# Side-chain replacements in a nanobody against an HxlR family regulator

A proline at the start of a proline-rich loop marked the site studied on the target, a DNA-binding HxlR family transcriptional regulator from Actinomycetes. The site also took in the flanking strands and nearby helices, which mixed hydrophobic side chains with several arginines. All structures and outcomes here were computed, and remain plausible predictions untested by experiment.

Target sequence: MSIAIDVVGGKWKLHLMWVLAEGPQRFGQIRRLLTGVSEKVLAENLRHLEAAGVVHREIYPEIPPRVEYSLTPRGEELSEALSALEAWGDKHRDHVLSCELSTA

Starting nanobody (VHH) sequence: EVQVVESGGGLVQPGGSLRLSCAASGFKNFGLLVILGWYRQAPGNQHERVAIIFDDGTTDYPDSVKGRFTISRDNAKNTGYLQMNSLKSEDTAVYYCAAYDILDDDKVYWGQGTQVTVSS

Residues were numbered sequentially along each chain, without an antibody scheme. In the starting design, the loop proline, target Pro61, lay against binder Arg49, Ile52 and Asp60, while binder Tyr100 met target Pro64 and Pro65. CDR2 covered the strands, and CDR1 and CDR3 reached the helices. Each design was compared with the parent sequence, meaning the best one up to that point.

## Phenylalanine 54 to tyrosine and tyrosine 100 to glutamine

Changing phenylalanine 54 to tyrosine in CDR2 and tyrosine 100 to glutamine in CDR3 reduced predicted binding. In the parent, Phe54 lay against target Ile59 and Val67, and Tyr100 against target Pro64 and Pro65. Both replacements brought more polarity to nonpolar surfaces, a possible cause, but the design had no reliable placement and their effects could not be separated.

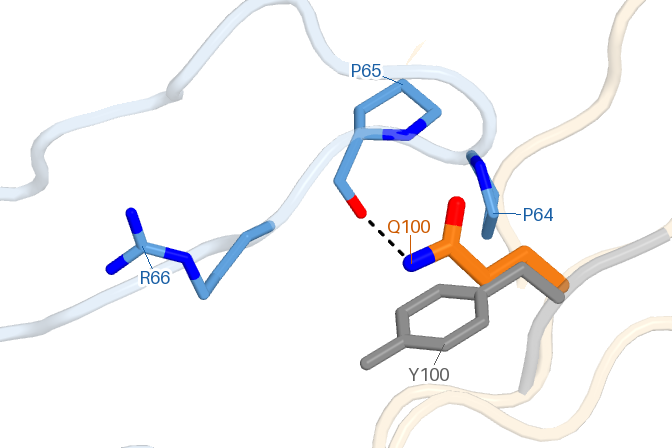
Tyrosine 100 to glutamine near target Pro64, Pro65 and Arg66, with the old side chain gray, the new one orange and target residues blue. Throughout, dashed lines are the polar contacts of just the one model drawn; a bond that most other predictions lack is treated as absent in the text.

## Isoleucine 35 to leucine and aspartate 56 to tryptophan

With isoleucine 35 changed to leucine in CDR1 and aspartate 56 to tryptophan in CDR2, computed binding went down. Ile35 had only grazed target Pro65 and Val67, whereas Asp56 had formed a salt bridge with target Arg57. Tryptophan cannot supply that charge, which may explain the loss, although neither replacement was tried alone and the modelled complex was uncertain.

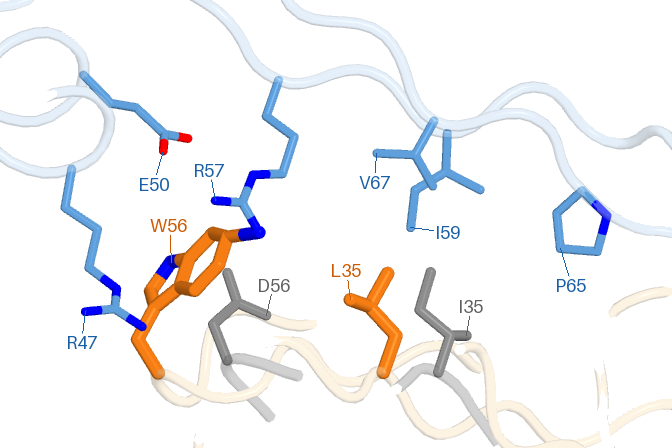
Isoleucine 35 to leucine and aspartate 56 to tryptophan, with target Arg57, Pro65 and Val67.

## Leucine 103 to valine and aspartate 105 to alanine

Two CDR3 replacements, leucine 103 to valine and aspartate 105 to alanine, left predicted binding essentially unchanged. The shorter valine kept leucine's contacts with target Phe27 and Glu39 but no longer reached Arg31. Alanine gave up a salt bridge with target Arg26, suggesting that this pairing added little overall. The starting sequence remained the parent.

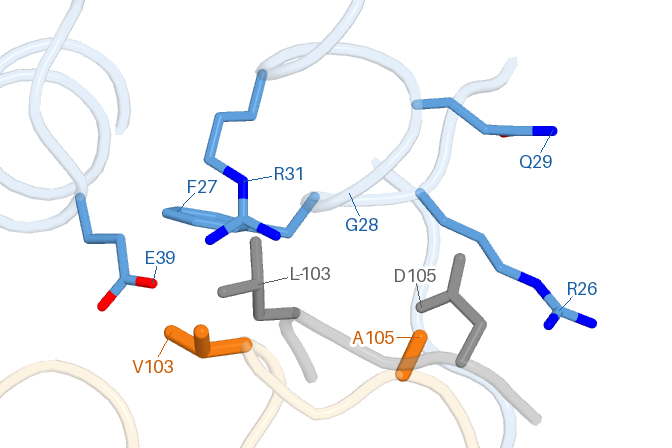
Leucine 103 to valine and aspartate 105 to alanine, with target Arg26, Phe27, Arg31 and Glu39.

## Isoleucine 102 to leucine and aspartate 106 to phenylalanine

Changing isoleucine 102 to leucine and aspartate 106 to phenylalanine, both in CDR3, increased predicted affinity. Leu102 kept the contact with target Phe27 and also reached Val67. Asp106 had brushed target Arg26, Phe106 found no stable partner, and framework Trp110 left target Ile63. Either wider hydrophobic packing or removal of the charge may have helped. Both replacements were carried forward.

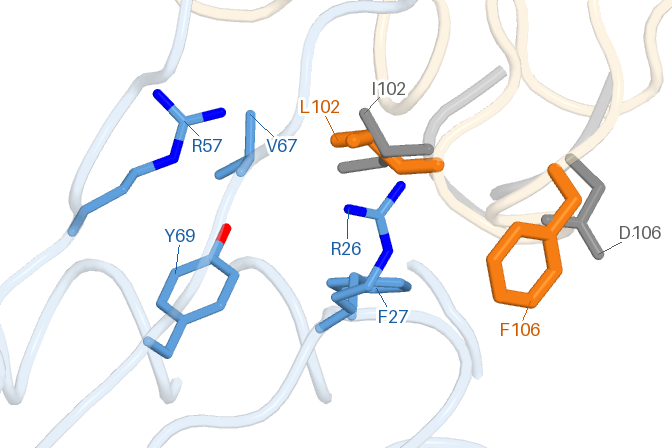
Isoleucine 102 to leucine and aspartate 106 to phenylalanine, with target Arg26, Phe27 and Val67.

## Aspartate 105 to lysine

The CDR3 replacement of aspartate 105 to lysine was predicted to impair binding severely. In the parent sequence, Asp105 formed salt bridges with target Arg26 and Arg32. Lysine would put a positive charge beside these arginines, so repulsion was a likely cause, though no dependable complex was available to show it.

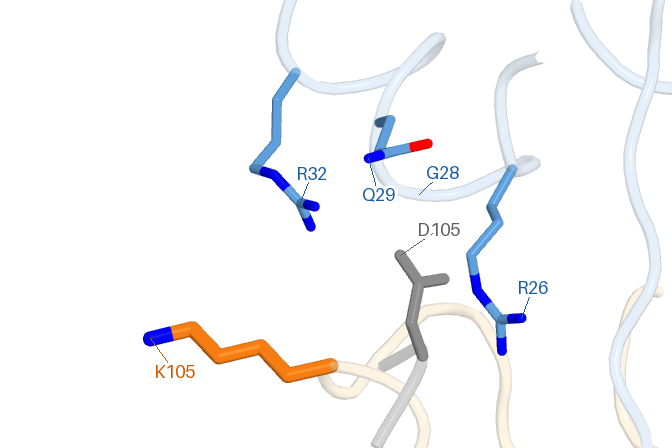
Aspartate 105 to lysine, laid onto the parent's pose, with target Arg26 and Arg32.

## Aspartate 60 to phenylalanine

When aspartate 60 in CDR2 was changed to phenylalanine, computed binding went up. Aspartate had touched target Pro61, while the ring covered both Pro61 and Ile59, a nonpolar patch that probably suited it better than a carboxylate. Framework Arg49 gained a hydrogen bond to the backbone of target Glu62 and a contact with Ile63. Binder Ile52 moved from target Pro61 to Pro65, and binder Tyr39 and Val108 left the loop. Phe60 joined the parent sequence.

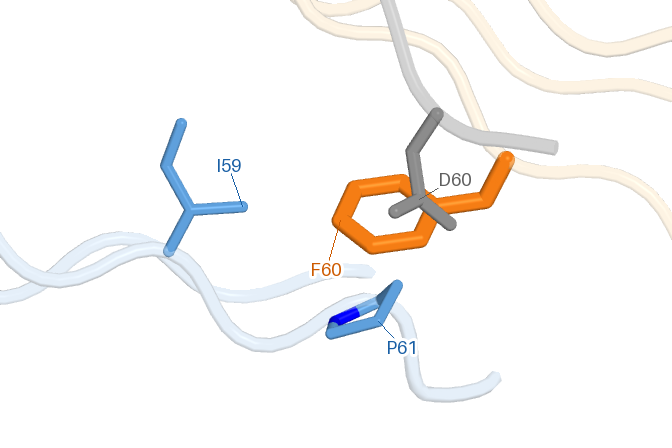
Aspartate 60 to phenylalanine, with target Ile59 and Pro61.

## Leucine 32 to tryptophan

The design changing leucine 32 to tryptophan in CDR1 was predicted to bind worse. Leucine had rested on target Lys40, whereas the indole lay against Ala43 and Arg47. Binder Asn29 lost its hydrogen bond to target Glu39, and binder Thr58 its contact with target Ile59. Accommodating the larger ring may therefore have disturbed other parts of the interface.

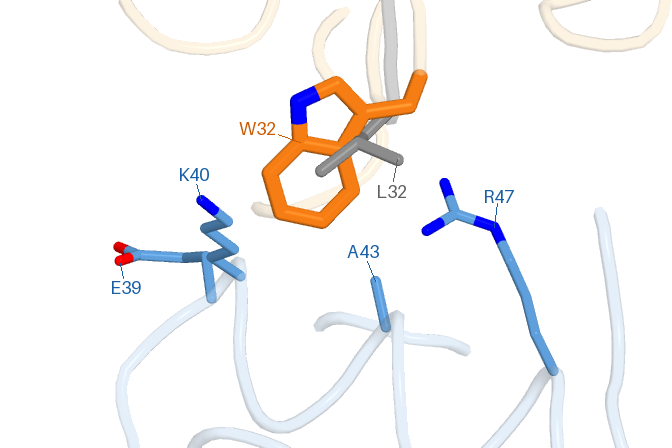
Leucine 32 to tryptophan, with target Lys40, Ala43 and Arg47.

## Leucine 103 to lysine and aspartate 105 to leucine

Changing leucine 103 to lysine and aspartate 105 to leucine in CDR3 improved predicted binding. Lys103 left target Phe27, stayed against Glu39 and formed a backbone hydrogen bond with Arg31. Leu105 lacked the salt bridge to target Arg26 and only skimmed Arg32.

Elsewhere, binder Leu33 took over from Leu102 on target Val67, binder Phe106 reached target Pro64, and binder Asn29 lost its hydrogen bond. Lysine may have suited the acidic Glu39, but no salt bridge appeared and neither replacement could be credited alone. Both were kept.

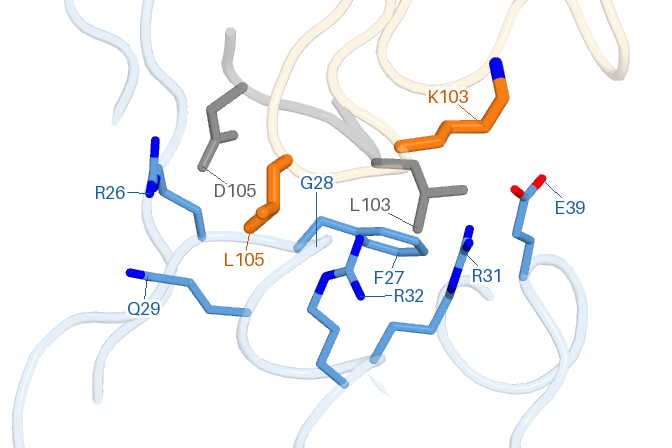
Leucine 103 to lysine and aspartate 105 to leucine, with target Arg26, Arg31, Arg32 and Glu39.

## Leucine 33 to serine

With leucine 33 changed to serine in CDR1, predicted affinity decreased. Leucine had spanned target Phe27 and Val67, while the small, polar serine made only glancing contact with Glu39. The nanobody shifted: its Leu102 moved onto the vacated patch, but its Asp101 approached the like-charged target Glu39, and contacts with target Ala43 and Pro64 were lost by binder Leu32 and Tyr100, respectively. Leu33 thus appeared to help set the binder's position.

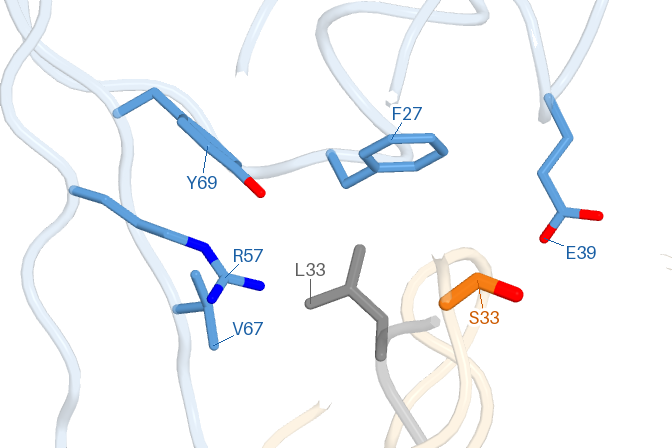
Leucine 33 to serine, with target Phe27, Glu39 and Val67.

## Threonine 58 to tyrosine

Changing threonine 58 to tyrosine in CDR2 greatly reduced predicted binding. The compact threonine had sat against target Ile59, which binder Phe54 and Phe60 also contacted. There may have been no room for another ring, but the design could not be placed reliably enough to confirm this.

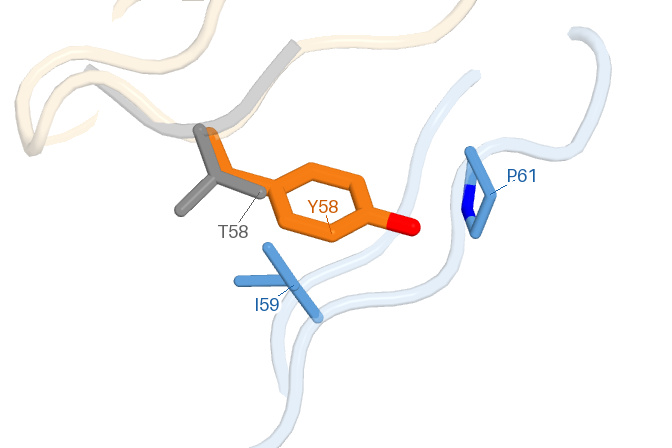
Threonine 58 to tyrosine, laid onto the parent's pose, with target Ile59 and Pro61.

## Phenylalanine 106 to valine

The CDR3 replacement of phenylalanine 106 to valine was predicted to improve binding. Both side chains lay against target Pro64, so the contacts did not explain the gain. A smaller, branched residue may have made the same contact with less strain in CDR3. Val106 was carried forward.

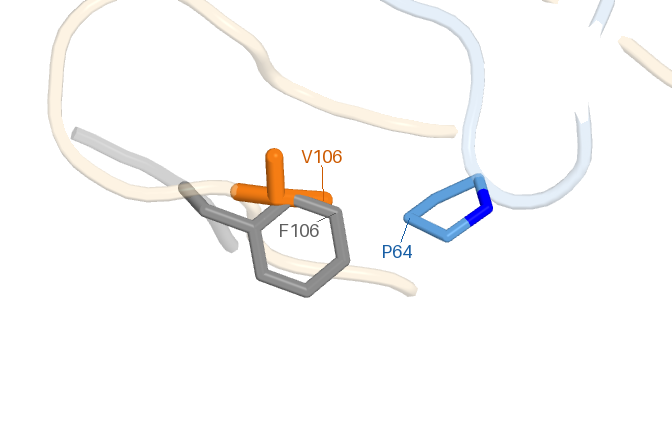
Phenylalanine 106 to valine, with target Pro64.

## Phenylalanine 60 to tyrosine

After a change of phenylalanine 60 to tyrosine in CDR2, computed binding stayed about level. Either ring covered target Ile59 and Pro61, suggesting that the aromatic surface mattered and the hydroxyl added little. The parent sequence kept Phe60.

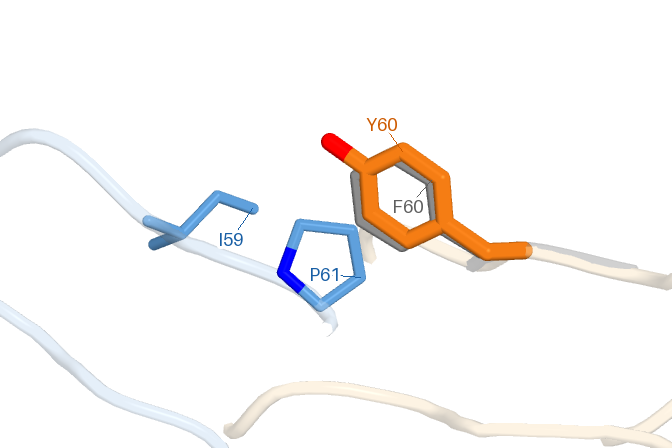
Phenylalanine 60 to tyrosine, with target Ile59 and Pro61.

## Phenylalanine 54 to isoleucine

Changing phenylalanine 54 to isoleucine in CDR2 sharply decreased predicted affinity. In the parent, the ring nestled among target Ile59, Pro61, Pro65 and Val67, where the strands met the loop. Isoleucine reached only Ile59, and binder Thr58 lost its own contact with that residue. Hydrophobic character alone was apparently insufficient here.

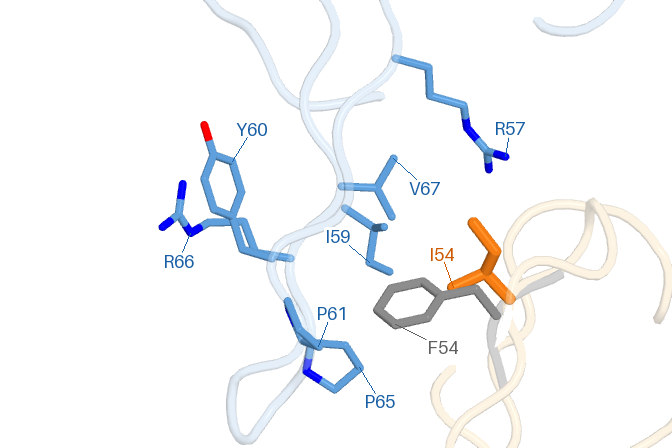
Phenylalanine 54 to isoleucine, with target Ile59, Pro61, Pro65 and Val67.

## Phenylalanine 54 to valine

The design changing phenylalanine 54 to valine was predicted to bind far worse. Valine also retained only target Ile59, while binder Ile52 slid from target Pro65 to Pro61. Together, the two aliphatic replacements suggested that spanning this site required the reach and flat face of the phenyl ring.

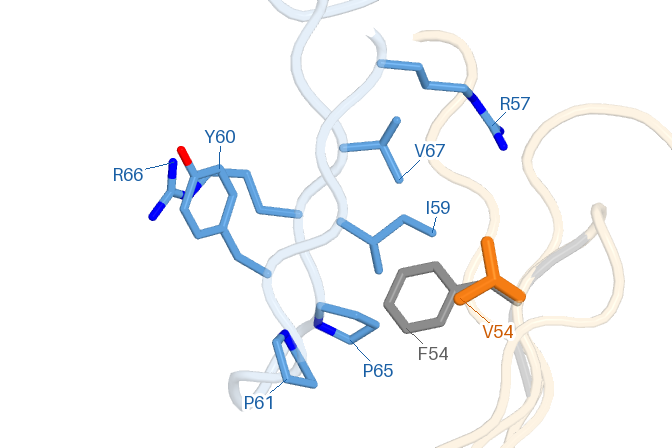
Phenylalanine 54 to valine, with target Ile59, Pro61, Pro65 and Val67.

## Phenylalanine 60 to histidine and tyrosine 100 to tryptophan

With phenylalanine 60 changed to histidine in CDR2 and tyrosine 100 to tryptophan in CDR3, computed binding went down steeply. The smaller, more polar histidine held target Pro61 but lost Ile59. Tryptophan, despite its size, held target Pro65 but lost Pro64. Poorer nonpolar packing at either position, or both, could have been responsible.

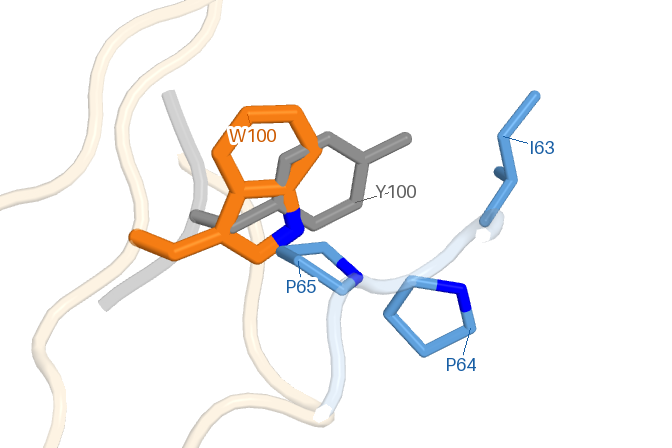
Tyrosine 100 to tryptophan, with target Ile63, Pro64 and Pro65.

## Lysine 103 to tyrosine

The CDR3 replacement of lysine 103 to tyrosine was predicted to impair binding greatly. Tyrosine kept the contact with target Glu39 and added Phe27, while binder Leu32 moved from target Ala43 to Arg47. Loss of the positive charge may have contributed, but uncharged leucine and valine had been accommodated in earlier designs, so the bulky, rigid ring was also a plausible cause.

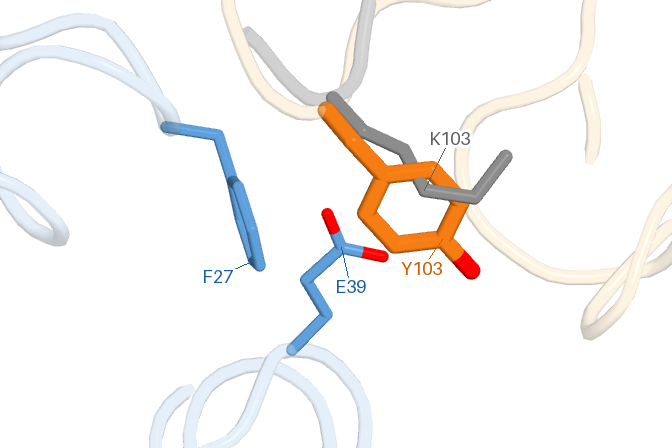
Lysine 103 to tyrosine, with target Phe27 and Glu39.

## Lysine 28 to threonine

Changing lysine 28 to threonine in CDR1 strongly reduced predicted binding. Both residues were only marginally in touch with target Glu39, so direct contacts offered no explanation. Elsewhere, binder Asn29 and Leu33 engaged Glu39, Leu33 left target Val67, and binder Leu32 moved from target Ala43 to Lys40. Binder Asp104 also lost a salt bridge with target Arg32. The lysine may have acted indirectly, through its charge or the shape of CDR1.

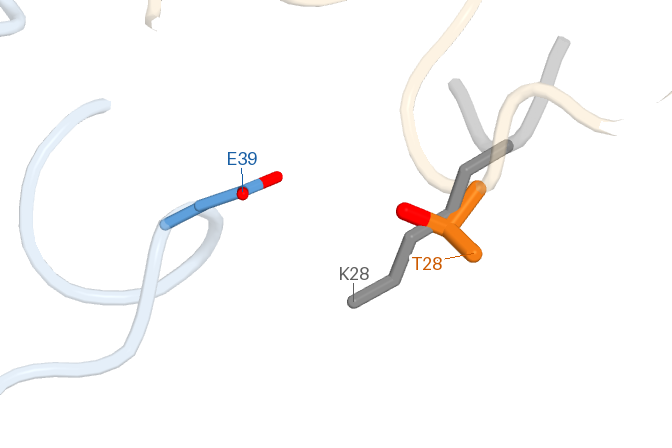
Lysine 28 to threonine, with target Glu39.

## Leucine 33 to alanine and tyrosine 100 to methionine

When leucine 33 was changed to alanine in CDR1 and tyrosine 100 to methionine in CDR3, predicted affinity decreased greatly. Alanine was probably too short to span target Phe27 and Val67 as leucine had, and methionine lacked the ring that had rested on target Pro64 and Pro65. No trustworthy arrangement of the complex emerged, and each replacement's share remained unknown.

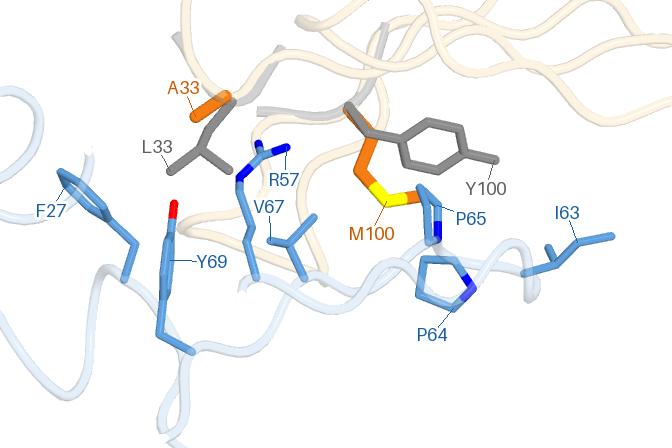
Leucine 33 to alanine and tyrosine 100 to methionine, laid onto the parent's pose, with target Phe27, Pro64, Pro65 and Val67.

## The resulting design and the target's preferences

The best design overall was the one that introduced Val106, and it was predicted to bind far better than the start, with a confidently modelled interface. Its net changes were aspartate 60 to phenylalanine, isoleucine 102 to leucine, leucine 103 to lysine, aspartate 105 to leucine and aspartate 106 to valine.

Final nanobody sequence: EVQVVESGGGLVQPGGSLRLSCAASGFKNFGLLVILGWYRQAPGNQHERVAIIFDDGTTFYPDSVKGRFTISRDNAKNTGYLQMNSLKSEDTAVYYCAAYDLKDLVKVYWGQGTQVTVSS

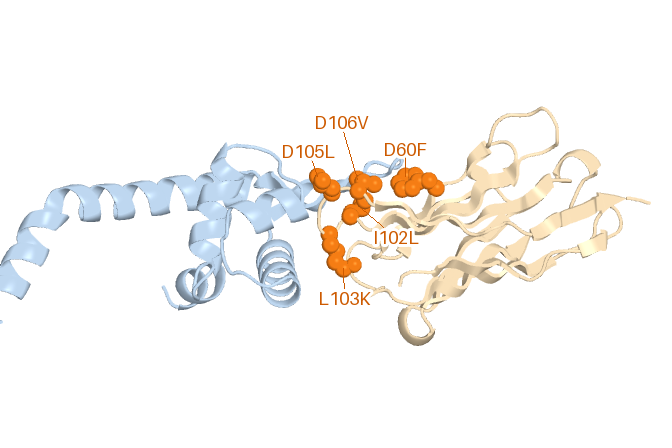
The whole final complex, with the target pale blue, the binder pale orange and the side chains that differ from the start as orange spheres.

The predictions favored closely fitted nonpolar side chains around the target's proline-rich loop and strands. On the binder, this meant phenylalanine at 54, phenylalanine or tyrosine at 60 and valine at 106, with a compact threonine at 58. Tyr100 was also retained, though its alternatives were only tested alongside other replacements. Leucine at 33 linked target Phe27 to Val67.

Polar contacts surrounded this core: binder Arg49 bonded to the loop backbone, Asp55 and Asp56 paired with target Arg57, and Asp104 with target Arg32, although none was tested alone. Near target Glu39, the predictions favored lysine at binder positions 28 and 103. Position 105 did not appear to need an acid, but fared poorly with lysine beside the target's arginines. The predictions also argued against large rings at binder positions 32, 58 and 103, small side chains at 33, and branched aliphatic residues in place of Phe54.